The target was a cell envelope-related protein of the Asp23 family from Nocardioides, possibly a single domain of it.

Target sequence: MALEPESEPLARALEIARRPDPAWPEIREAALRRIRSLVPPGEPVTVVTAAGSPDRDVAGSRTAVSTRVLAAALRRVLTVSPTHAPRAVDLVVEAGRLERVDLELVVAYGVAVEDLAPRVHVDVRAELVRLLGAGAVAPGAVTLTVVDVVPGDPTVT

Starting minibinder sequence: GLSREEARRTLEEVREAAVEAVRLARDPEGSDERIRELLRELEEKASLLERDRPGLIEEEPDGEVPNIAPFARALLGVASDAVERRR

Predicted starting complex, target first:
Amino acid sequence: MALEPESEPLARALEIARRPDPAWPEIREAALRRIRSLVPPGEPVTVVTAAGSPDRDVAGSRTAVSTRVLAAALRRVLTVSPTHAPRAVDLVVEAGRLERVDLELVVAYGVAVEDLAPRVHVDVRAELVRLLGAGAVAPGAVTLTVVDVVPGDPTVT
Amino acid sequence: GLSREEARRTLEEVREAAVEAVRLARDPEGSDERIRELLRELEEKASLLERDRPGLIEEEPDGEVPNIAPFARALLGVASDAVERRR
């Protein structure tokens, strides 16, 4: 008695039983259209390996992150402290690669910008690496500009 | 907050609830009470993902990669639209 032939029909049956509902592709696509219709269109940015090659999943497909998702993630990173807040997050993409990240901050009065800027730079780069891979972010790609200083908590203005 | 694995399980629950809500909404005999329970569940879980894992990415072979929190919110929207069409 060969277990593998008899195991294969069982394995195939278990795989079929775990397949999503037949309506799922329609519902999934409707959800994706809703995301696209509720926000400005973003551009896809390819996730890469540390060597800079496109990162592929187990099926051989590329992974990408839209600039809308990247900008939202960076705004979250930039809003973790009452010392500063983002005014603008601008992403420049060419050929599916992130070329520049231009960030504008509002900073609380009395904050030492020379101490803040390196920390913000590290945090922003770390988030980009987490989302896109280590090879996706060139050393000089992130530009941070302080564009205003306010007397109170800039996250409330 | 949620681990990565817990967030993926939560997204699977959102998917299942959205599919069921749409199915019931399209069924003339679908229970209004059950549909409302499913929509409440969707709202709770989408909010949980938005709070705890807003940046988690769902890998897709088609090149479009949704953040799972906005995706869960969008699934609630699809289910809600199907429910409104019952009237």
């Amino acid at each position: 008695m060969a277990l593998e032939p008899e195991s294969e029909p069982l394995a195939r049956a278990l795989e079929i039983a775990r397949r999503p509902d037949p309506a799922w592709p329609e519902i999934r696509e409707a959800a994706l259209r809703r995301i696209r219709s509720l926000v400005p269109p973003g551009e896809p940015v390819t996730v890469v390996t540390a060597a800079g090659s496109p990162d592929r999943d187990v099926a051989g497909s590329r992974t990408a992150v839209s600039t809308r998702v990247l900008a939202a993630a960076l705004r979250r990173v930039l809003t973790v402290s009452p010392t500063h807040a983002p005014r603008a997050v601008d992403l420049v993409v060419e050929a599916g690669r992130l070329e520049r990240v231009d960030l504008e901050l509002v900073v609380a009065y009395g904050v030492a910008v020379e101490d803040l800027a390196p920390r913000v730079h590290v945090d922003v780069r770390a988030e980009l690496v987490r989302l896109l891979g280590a090879g996706a972010v060139a050393p000089g790609a992130v530009t941070l500009t302080v564009v205003d200083v306010v007397p109170g908590d800039p996250t409330v203005t | 907050g949620l681990s990565r694995e817990e967030a993926r399980r939560t997204l699977e629950e959102v998917r299942e609830a959205a599919v069921e809500a749409v199915r019931l909404a399209r069924d003339p005999e679908g229970s209004d009470e059950r549909i409302r329970e499913l929509l409440r569940e969707l709202e709770e879980k989408a909010s949980l993902l938005e709070r705890d894992r807003p940046g988690l990415i769902e890998e897709e072979p088609d090149g479009e990669v949704p953040n799972i929190a906005p995706f869960a919110r969008a699934l609630l929207g699809v289910a809600s639209d199907a429910v409104e069409r019952r009237r």

All structures and binding outcomes here were computed rather than measured, with each verdict resting on how the interface fared in a predicted complex.

E58L, in the binder's first strand, was expected to enhance affinity. The starting design had no reliable placement on the target, whereas this variant settled into one, with Leu58 just grazing target Arg62. So light a contact hardly explained the change, though leucine may have supported the strand better than glutamate did. The variant became the template, the design on which further mutations were made.

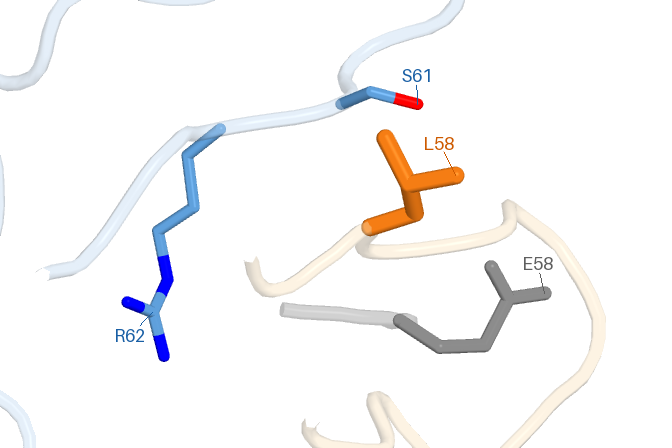
E58L near target Ser61 and Arg62, with the binders superimposed and the old side chain in gray, the new one in orange and target residues in blue. These views use one predicted model apiece and draw its polar contacts as dashes; some don't hold up in repeat predictions, and the text doesn't count them.

V19A with F71L gave a predicted loss. In the template, Val19 of the binder's first helix had packed against target Asp21, Trp24 and Ile27, and Phe71 of its third helix against target Trp24, Arg28, Ala31, Leu32 and Ile35. The variant could not be placed with confidence. Both mutations shrank side chains covering a largely hydrophobic helical surface, a plausible cause, but their effects could not be separated.

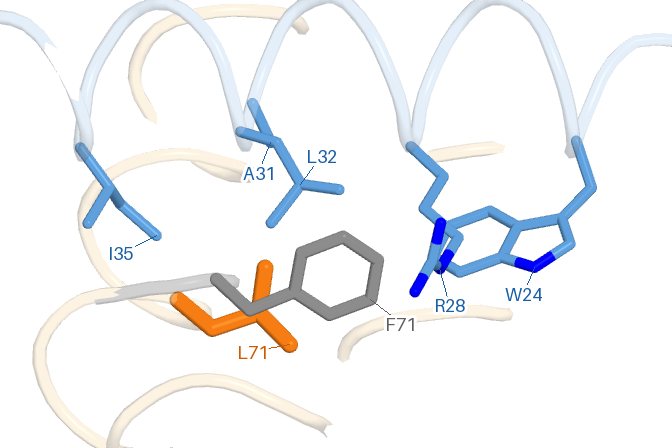
F71L among target Trp24, Arg28, Ala31, Leu32 and Ile35.

I57L came out behind in the prediction. Ile57, in the binder's first strand, had rested on target Ala64, and with leucine there the binding mode became uncertain. The two side chains are equal in size and differ in branching, and the contacts did not show why that mattered here.

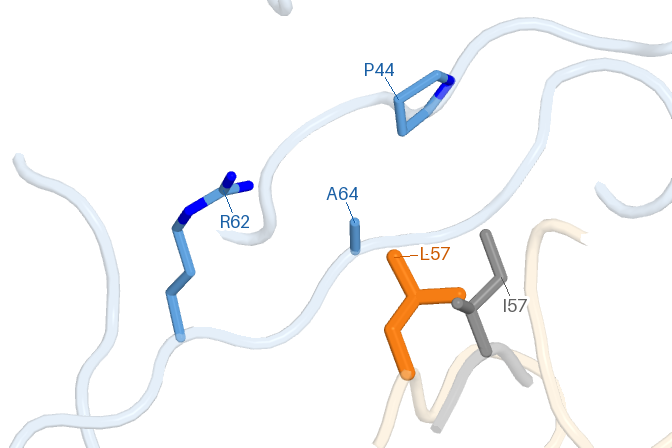
I57L beside target Pro44, Arg62 and Ala64.

With L58S, computed binding went down sharply. Binder Leu58 had only brushed target Arg62, yet serine left the complex without a dependable pose. This suggested that leucine contributed something besides direct contact, perhaps by holding the strand in shape.

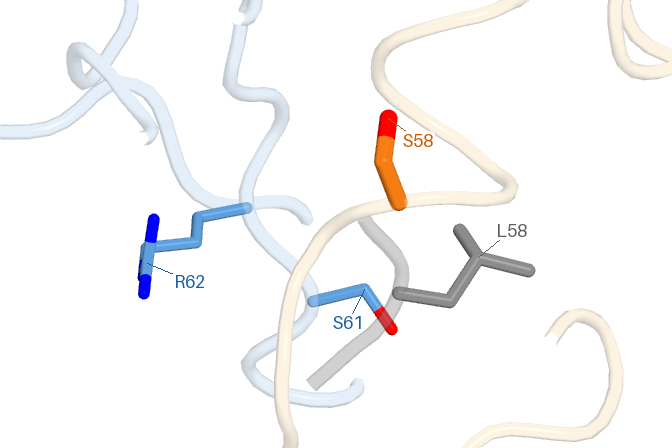
L58S near target Ser61 and Arg62, with the binders superimposed.

I57L together with E59I was predicted to stabilize the complex. Where Ile57 had packed only on target Ala64, Leu57 also reached target Pro41, Pro44 and Ser66 and formed a backbone hydrogen bond with Ala64. Binder Glu59 had made a salt bridge with target Arg62 and a backbone hydrogen bond to target Ser61. Ile59 instead paired backbone to backbone with Arg62 and packed on Arg62 and Ala64, so the binder's strand now lay along the target's as in a shared β-sheet.

Elsewhere, binder Arg4 and Arg8 traded salt bridges with target Asp55 and Asp57 for hydrogen bonds to the backbones of target Arg130 and Asp55, respectively. Binder Phe71 lost touch with target Arg28, and binder Glu5 came close to target Asp55. Since I57L alone had fared worse, the gain seemed to need the strand-favoring isoleucine at 59, alone or in partnership with Leu57. Both mutations entered the template.

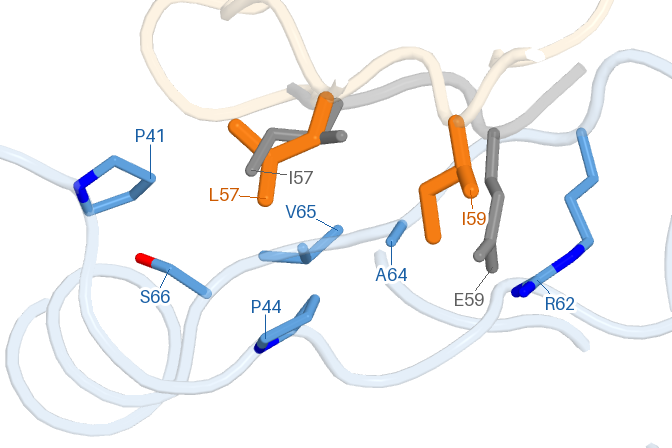
I57L and E59I along target Pro41, Pro44, Arg62, Ala64, Val65 and Ser66, with the binders superimposed.

E5R brought a predicted gain and was kept. Glu5, in the binder's first helix, had held its negative charge near that of target Asp55. Arg5 made no lasting contact with the target, so the benefit probably came from removing the repulsion.

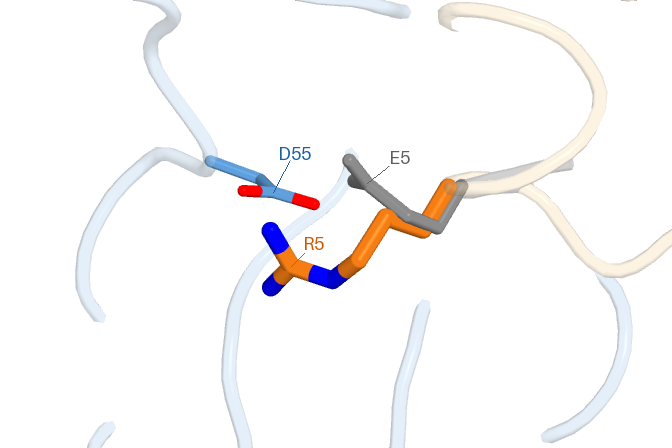
E5R near target Asp55.

The combination of G55E, L57I and L58N was expected to reduce affinity. Binder Gly55, in the loop before the first strand, had skimmed target Ala64, Val65, Ser66 and Val69, while Glu55 packed on Val65 and Val69. Ile57 kept the backbone bond to Ala64 but exchanged target Pro44 for Val65, and Asn58 touched the target as lightly as leucine had. Binder Pro66 gained contact with target Ile35, but the salt bridge from binder Glu64 to target Arg36 disappeared, as did the packing of binder Val78 on target Arg34. No single mutation could be blamed, and the template stayed unchanged.

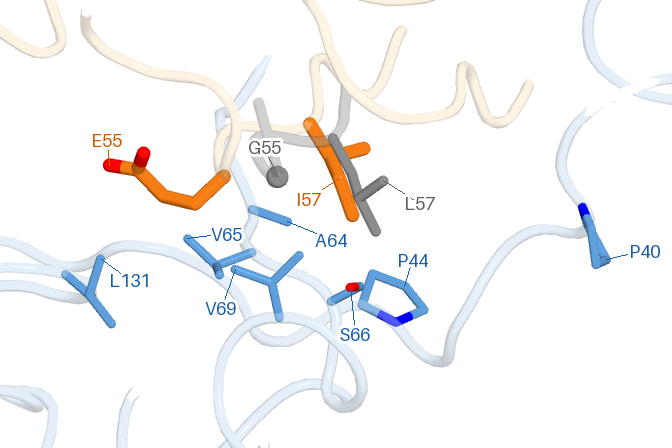
L57I and G55E near target Pro40, Pro44, Ala64, Val65, Ser66, Val69 and Leu131.

P61E with F71R was predicted to destabilize the complex severely. Pro61, in the loop after the binder's first strand, had sat against target Gly60 and Ser61, and binder Phe71 had covered target Trp24, Ala31, Leu32 and Ile35. No convincing pose remained. A charged arginine would suit that nonpolar patch poorly, and losing proline could loosen the loop, so either mutation might have been responsible.

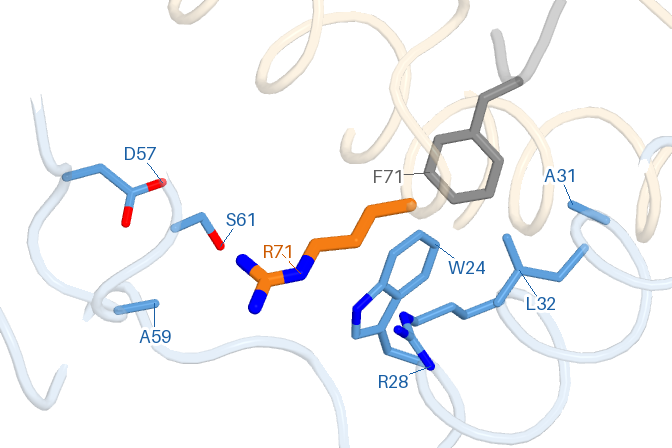
F71R near target Trp24, Arg28, Ala31, Leu32, Asp57, Ala59 and Ser61, with the binders superimposed.

R15Y and R26M, both in the binder's first helix, together produced a large predicted loss. Tyr15 packed on target Trp24, as Arg15 had. Met26, however, could not replace the salt bridge from binder Arg26 to target Glu26 and made no stable contact, and binder Val19 slipped off target Asp21. The missing charge pair was a likely contributor, though it was not tested separately.

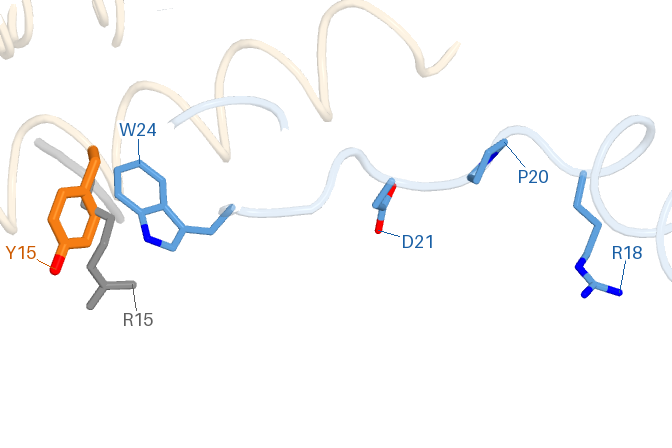
R15Y beside target Arg18, Pro20, Asp21 and Trp24.

Computed binding went down with R8A. Arg8, in the binder's first helix, had hydrogen-bonded to the backbone of target Asp55 and packed on target Thr63. Alanine did neither, and binder Arg4 also lost its bond to the backbone of target Arg130. A long hydrogen-bond donor apparently helped tie this end of the helix to the target's acidic loop.

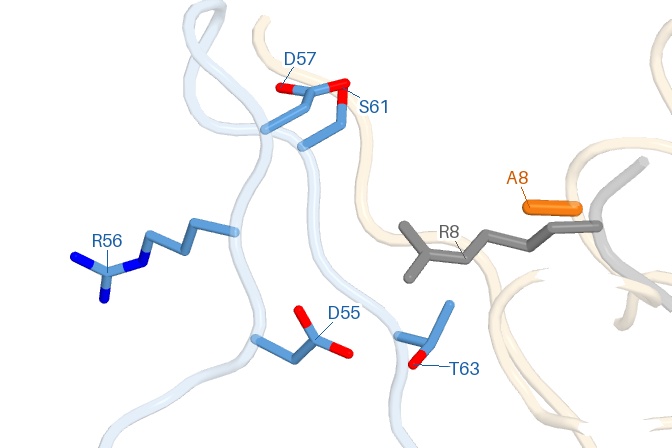
R8A near target Asp55, Arg56, Asp57, Ser61 and Thr63.

The variant carrying D62L and I68L came out far behind in the prediction. Binder Asp62, in the loop between the strands, had formed a salt bridge with target Arg28, while Ile68 of the third helix had made only glancing contact with target Thr63. The variant had no trustworthy pose. Leucine could not supply the charge pair, but the change at 68 might also have disturbed the binder's own packing.

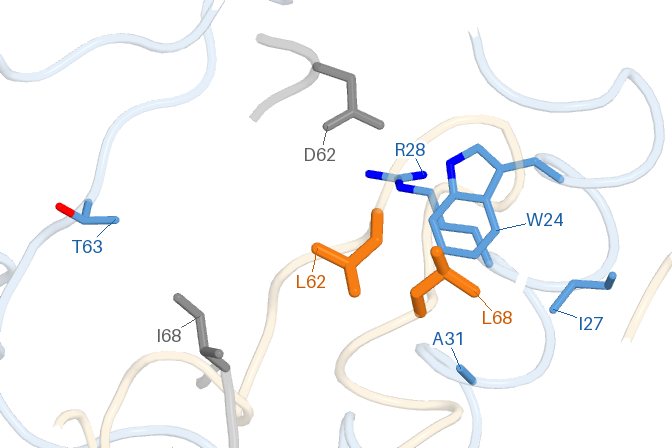
D62L and I68L with target Trp24, Ile27, Arg28, Ala31 and Thr63, with the binders superimposed.

L58P was expected to reduce affinity greatly. Binder Leu58 had lightly touched target Ser61, Arg62 and Thr63, and with proline the placement became unreliable. Proline lacks a backbone NH and fits poorly within a strand, so it probably disrupted the pairing made by binder residues 57 and 59 on either side.

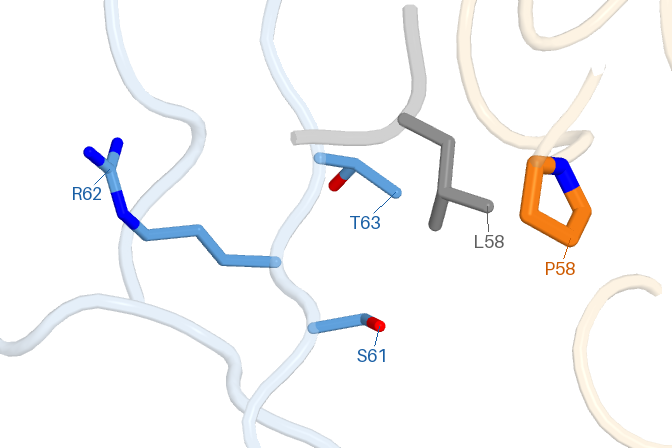
L58P near target Ser61, Arg62 and Thr63, with the binders superimposed.

I59V came out ahead in the prediction and joined the template. Binder Val59 retained the backbone hydrogen bond and packing with target Arg62 but gave up isoleucine's contact with target Ala64, while binder Leu57 gained packing on target Val65. Valine is also β-branched and suits a strand, and its smaller size may have let the strands fit together better.

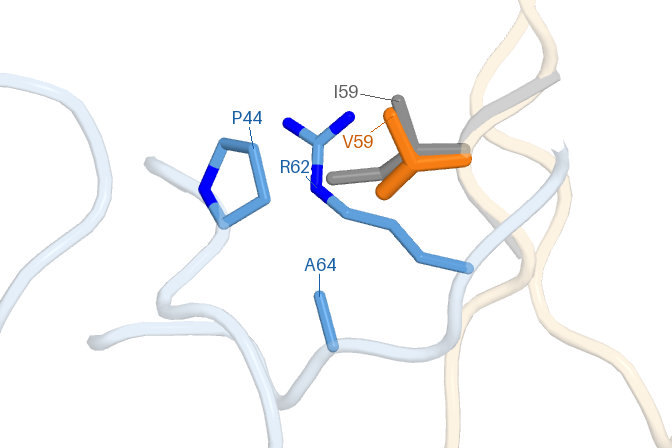
I59V beside target Pro44, Arg62 and Ala64.

G55E on its own caused a steep predicted loss. Binder Gly55 had lain just within reach of target Ala64, Val65, Ser66 and Val69, and the glutamate variant found no well-defined pose. Glutamate had been able to pack here in the earlier triple mutant, so simple lack of room was an unlikely explanation, and the contacts offered no other.

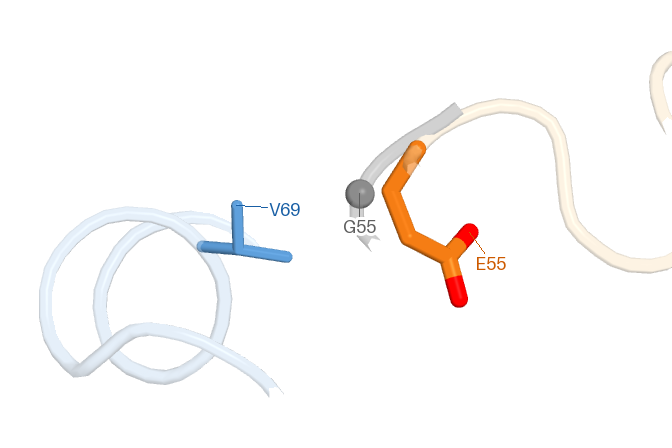
G55E near target Val69, with the binders superimposed.

For L57V, computed binding fell a long way. Binder Leu57 had packed on target Pro41, Pro44, Ala64, Val65 and Ser66 while bonding to the Ala64 backbone. With valine, the model lost confidence in the pose. The shorter side chain probably could not fill a site that both leucine and isoleucine had occupied.

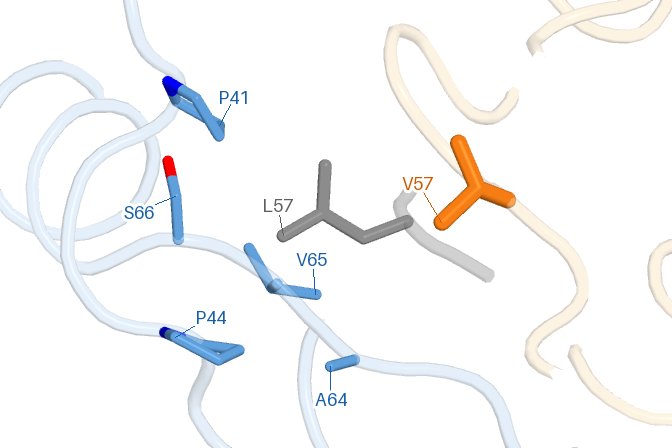
L57V among target Pro41, Pro44, Ala64, Val65 and Ser66, with the binders superimposed.

P70F was predicted to destabilize the complex. Pro70, in the binder's third helix, had scarcely met target Ile35 and Leu38, and phenylalanine packed against both. However, binder Arg8 lost a hydrogen bond that it made in this template to the backbone of target Ser61. The bulky ring may have shifted the binder enough to outweigh the added local packing.

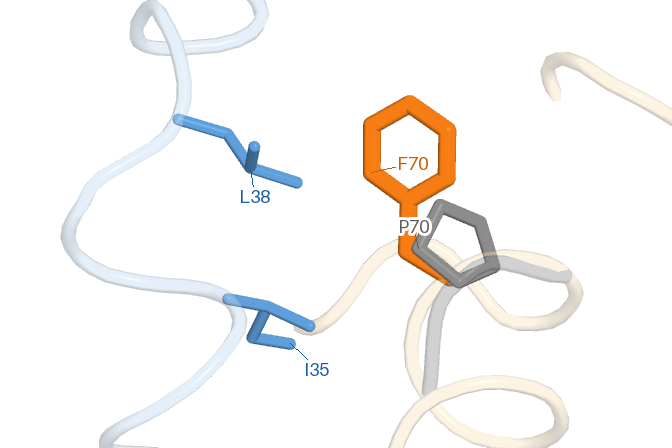
P70F beside target Ile35 and Leu38.

R4H, G55E and P66Y together were expected to enhance affinity. Binder His4 kept the packing on target Val47, dropped arginine's bond to the backbone of target Arg130 and came to rest on target Asp55. In place of glycine's faint contacts, binder Glu55 packed on target Val65, Val69 and Leu131. Tyr66, in the binder's second strand, covered target Ile35 as well as the Leu32 that proline had touched.

Binder Arg5 and Arg8 both gained packing on target Asp55, and Arg5 formed a salt bridge with it. Meanwhile, Arg8 lost a salt bridge to target Asp57, and binder Leu56 and Leu57 lost contact with target Thr63 and Val65, respectively. Because G55E alone had done so poorly, the gain presumably depended on one or both of its companions. All three mutations were kept.

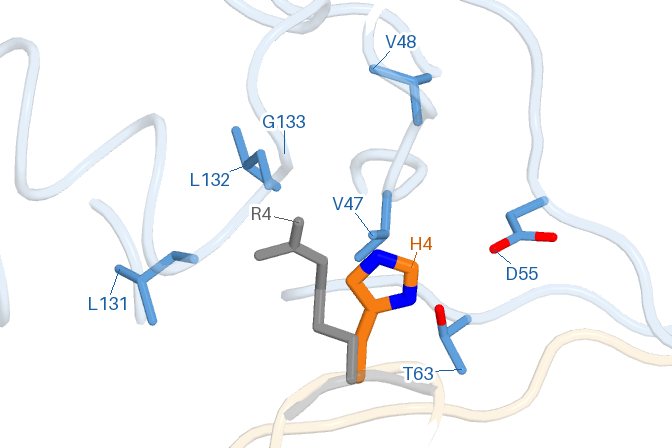
R4H near target Val47, Val48, Asp55, Thr63, Leu131, Leu132 and Gly133.

This last variant was the best overall, with a confidently modelled interface and predicted binding far above that of the start. It carried R4H, E5R, G55E, I57L, E58L, E59V and P66Y.

Final sequence: GLSHREARRTLEEVREAAVEAVRLARDPEGSDERIRELLRELEEKASLLERDRPELLLVEPDGEVYNIAPFARALLGVASDAVERRR

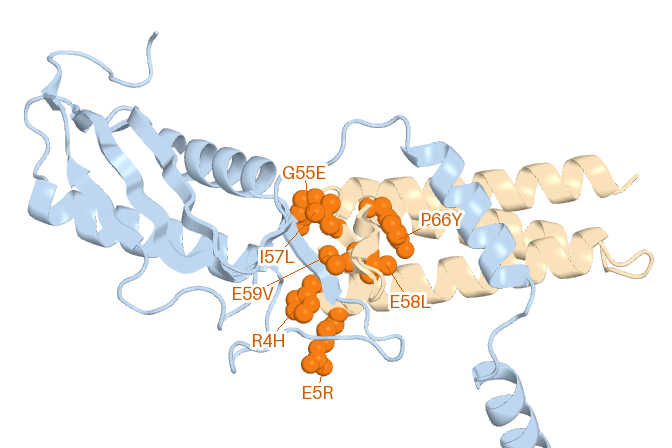
The whole final complex, with the target in pale blue, the binder in pale orange and side chains that differ from the start as orange spheres.

The predictions favored a binder strand paired with the target's backbone at Arg62 and Ala64. It did best with valine at binder position 59, leucine at 58 and, once 59 was hydrophobic, leucine at 57 reaching toward target Pro41 and Pro44. On the target's helical face from Trp24 to Ile35, the best design placed nonpolar and aromatic side chains, notably binder Val19, Tyr66, Phe71, Leu75 and Val78. Complementary charges bordered these surfaces: binder Arg5 and Arg8 met target Asp55, binder Arg26 met target Glu26, and binder Glu60 and Asp62, Glu64 and Asp81 met target Arg28, Arg36 and Arg34, respectively.

The predictions argued against an acidic residue at binder position 5, alanine at 8, valine at 57, serine or proline at 58, and phenylalanine at 70. Variants that replaced Phe71, Arg26 or Asp62 also fell behind, though each carried a second mutation. Glutamate at 55 was favored only alongside His4 and Tyr66, so it is best treated as part of that combination.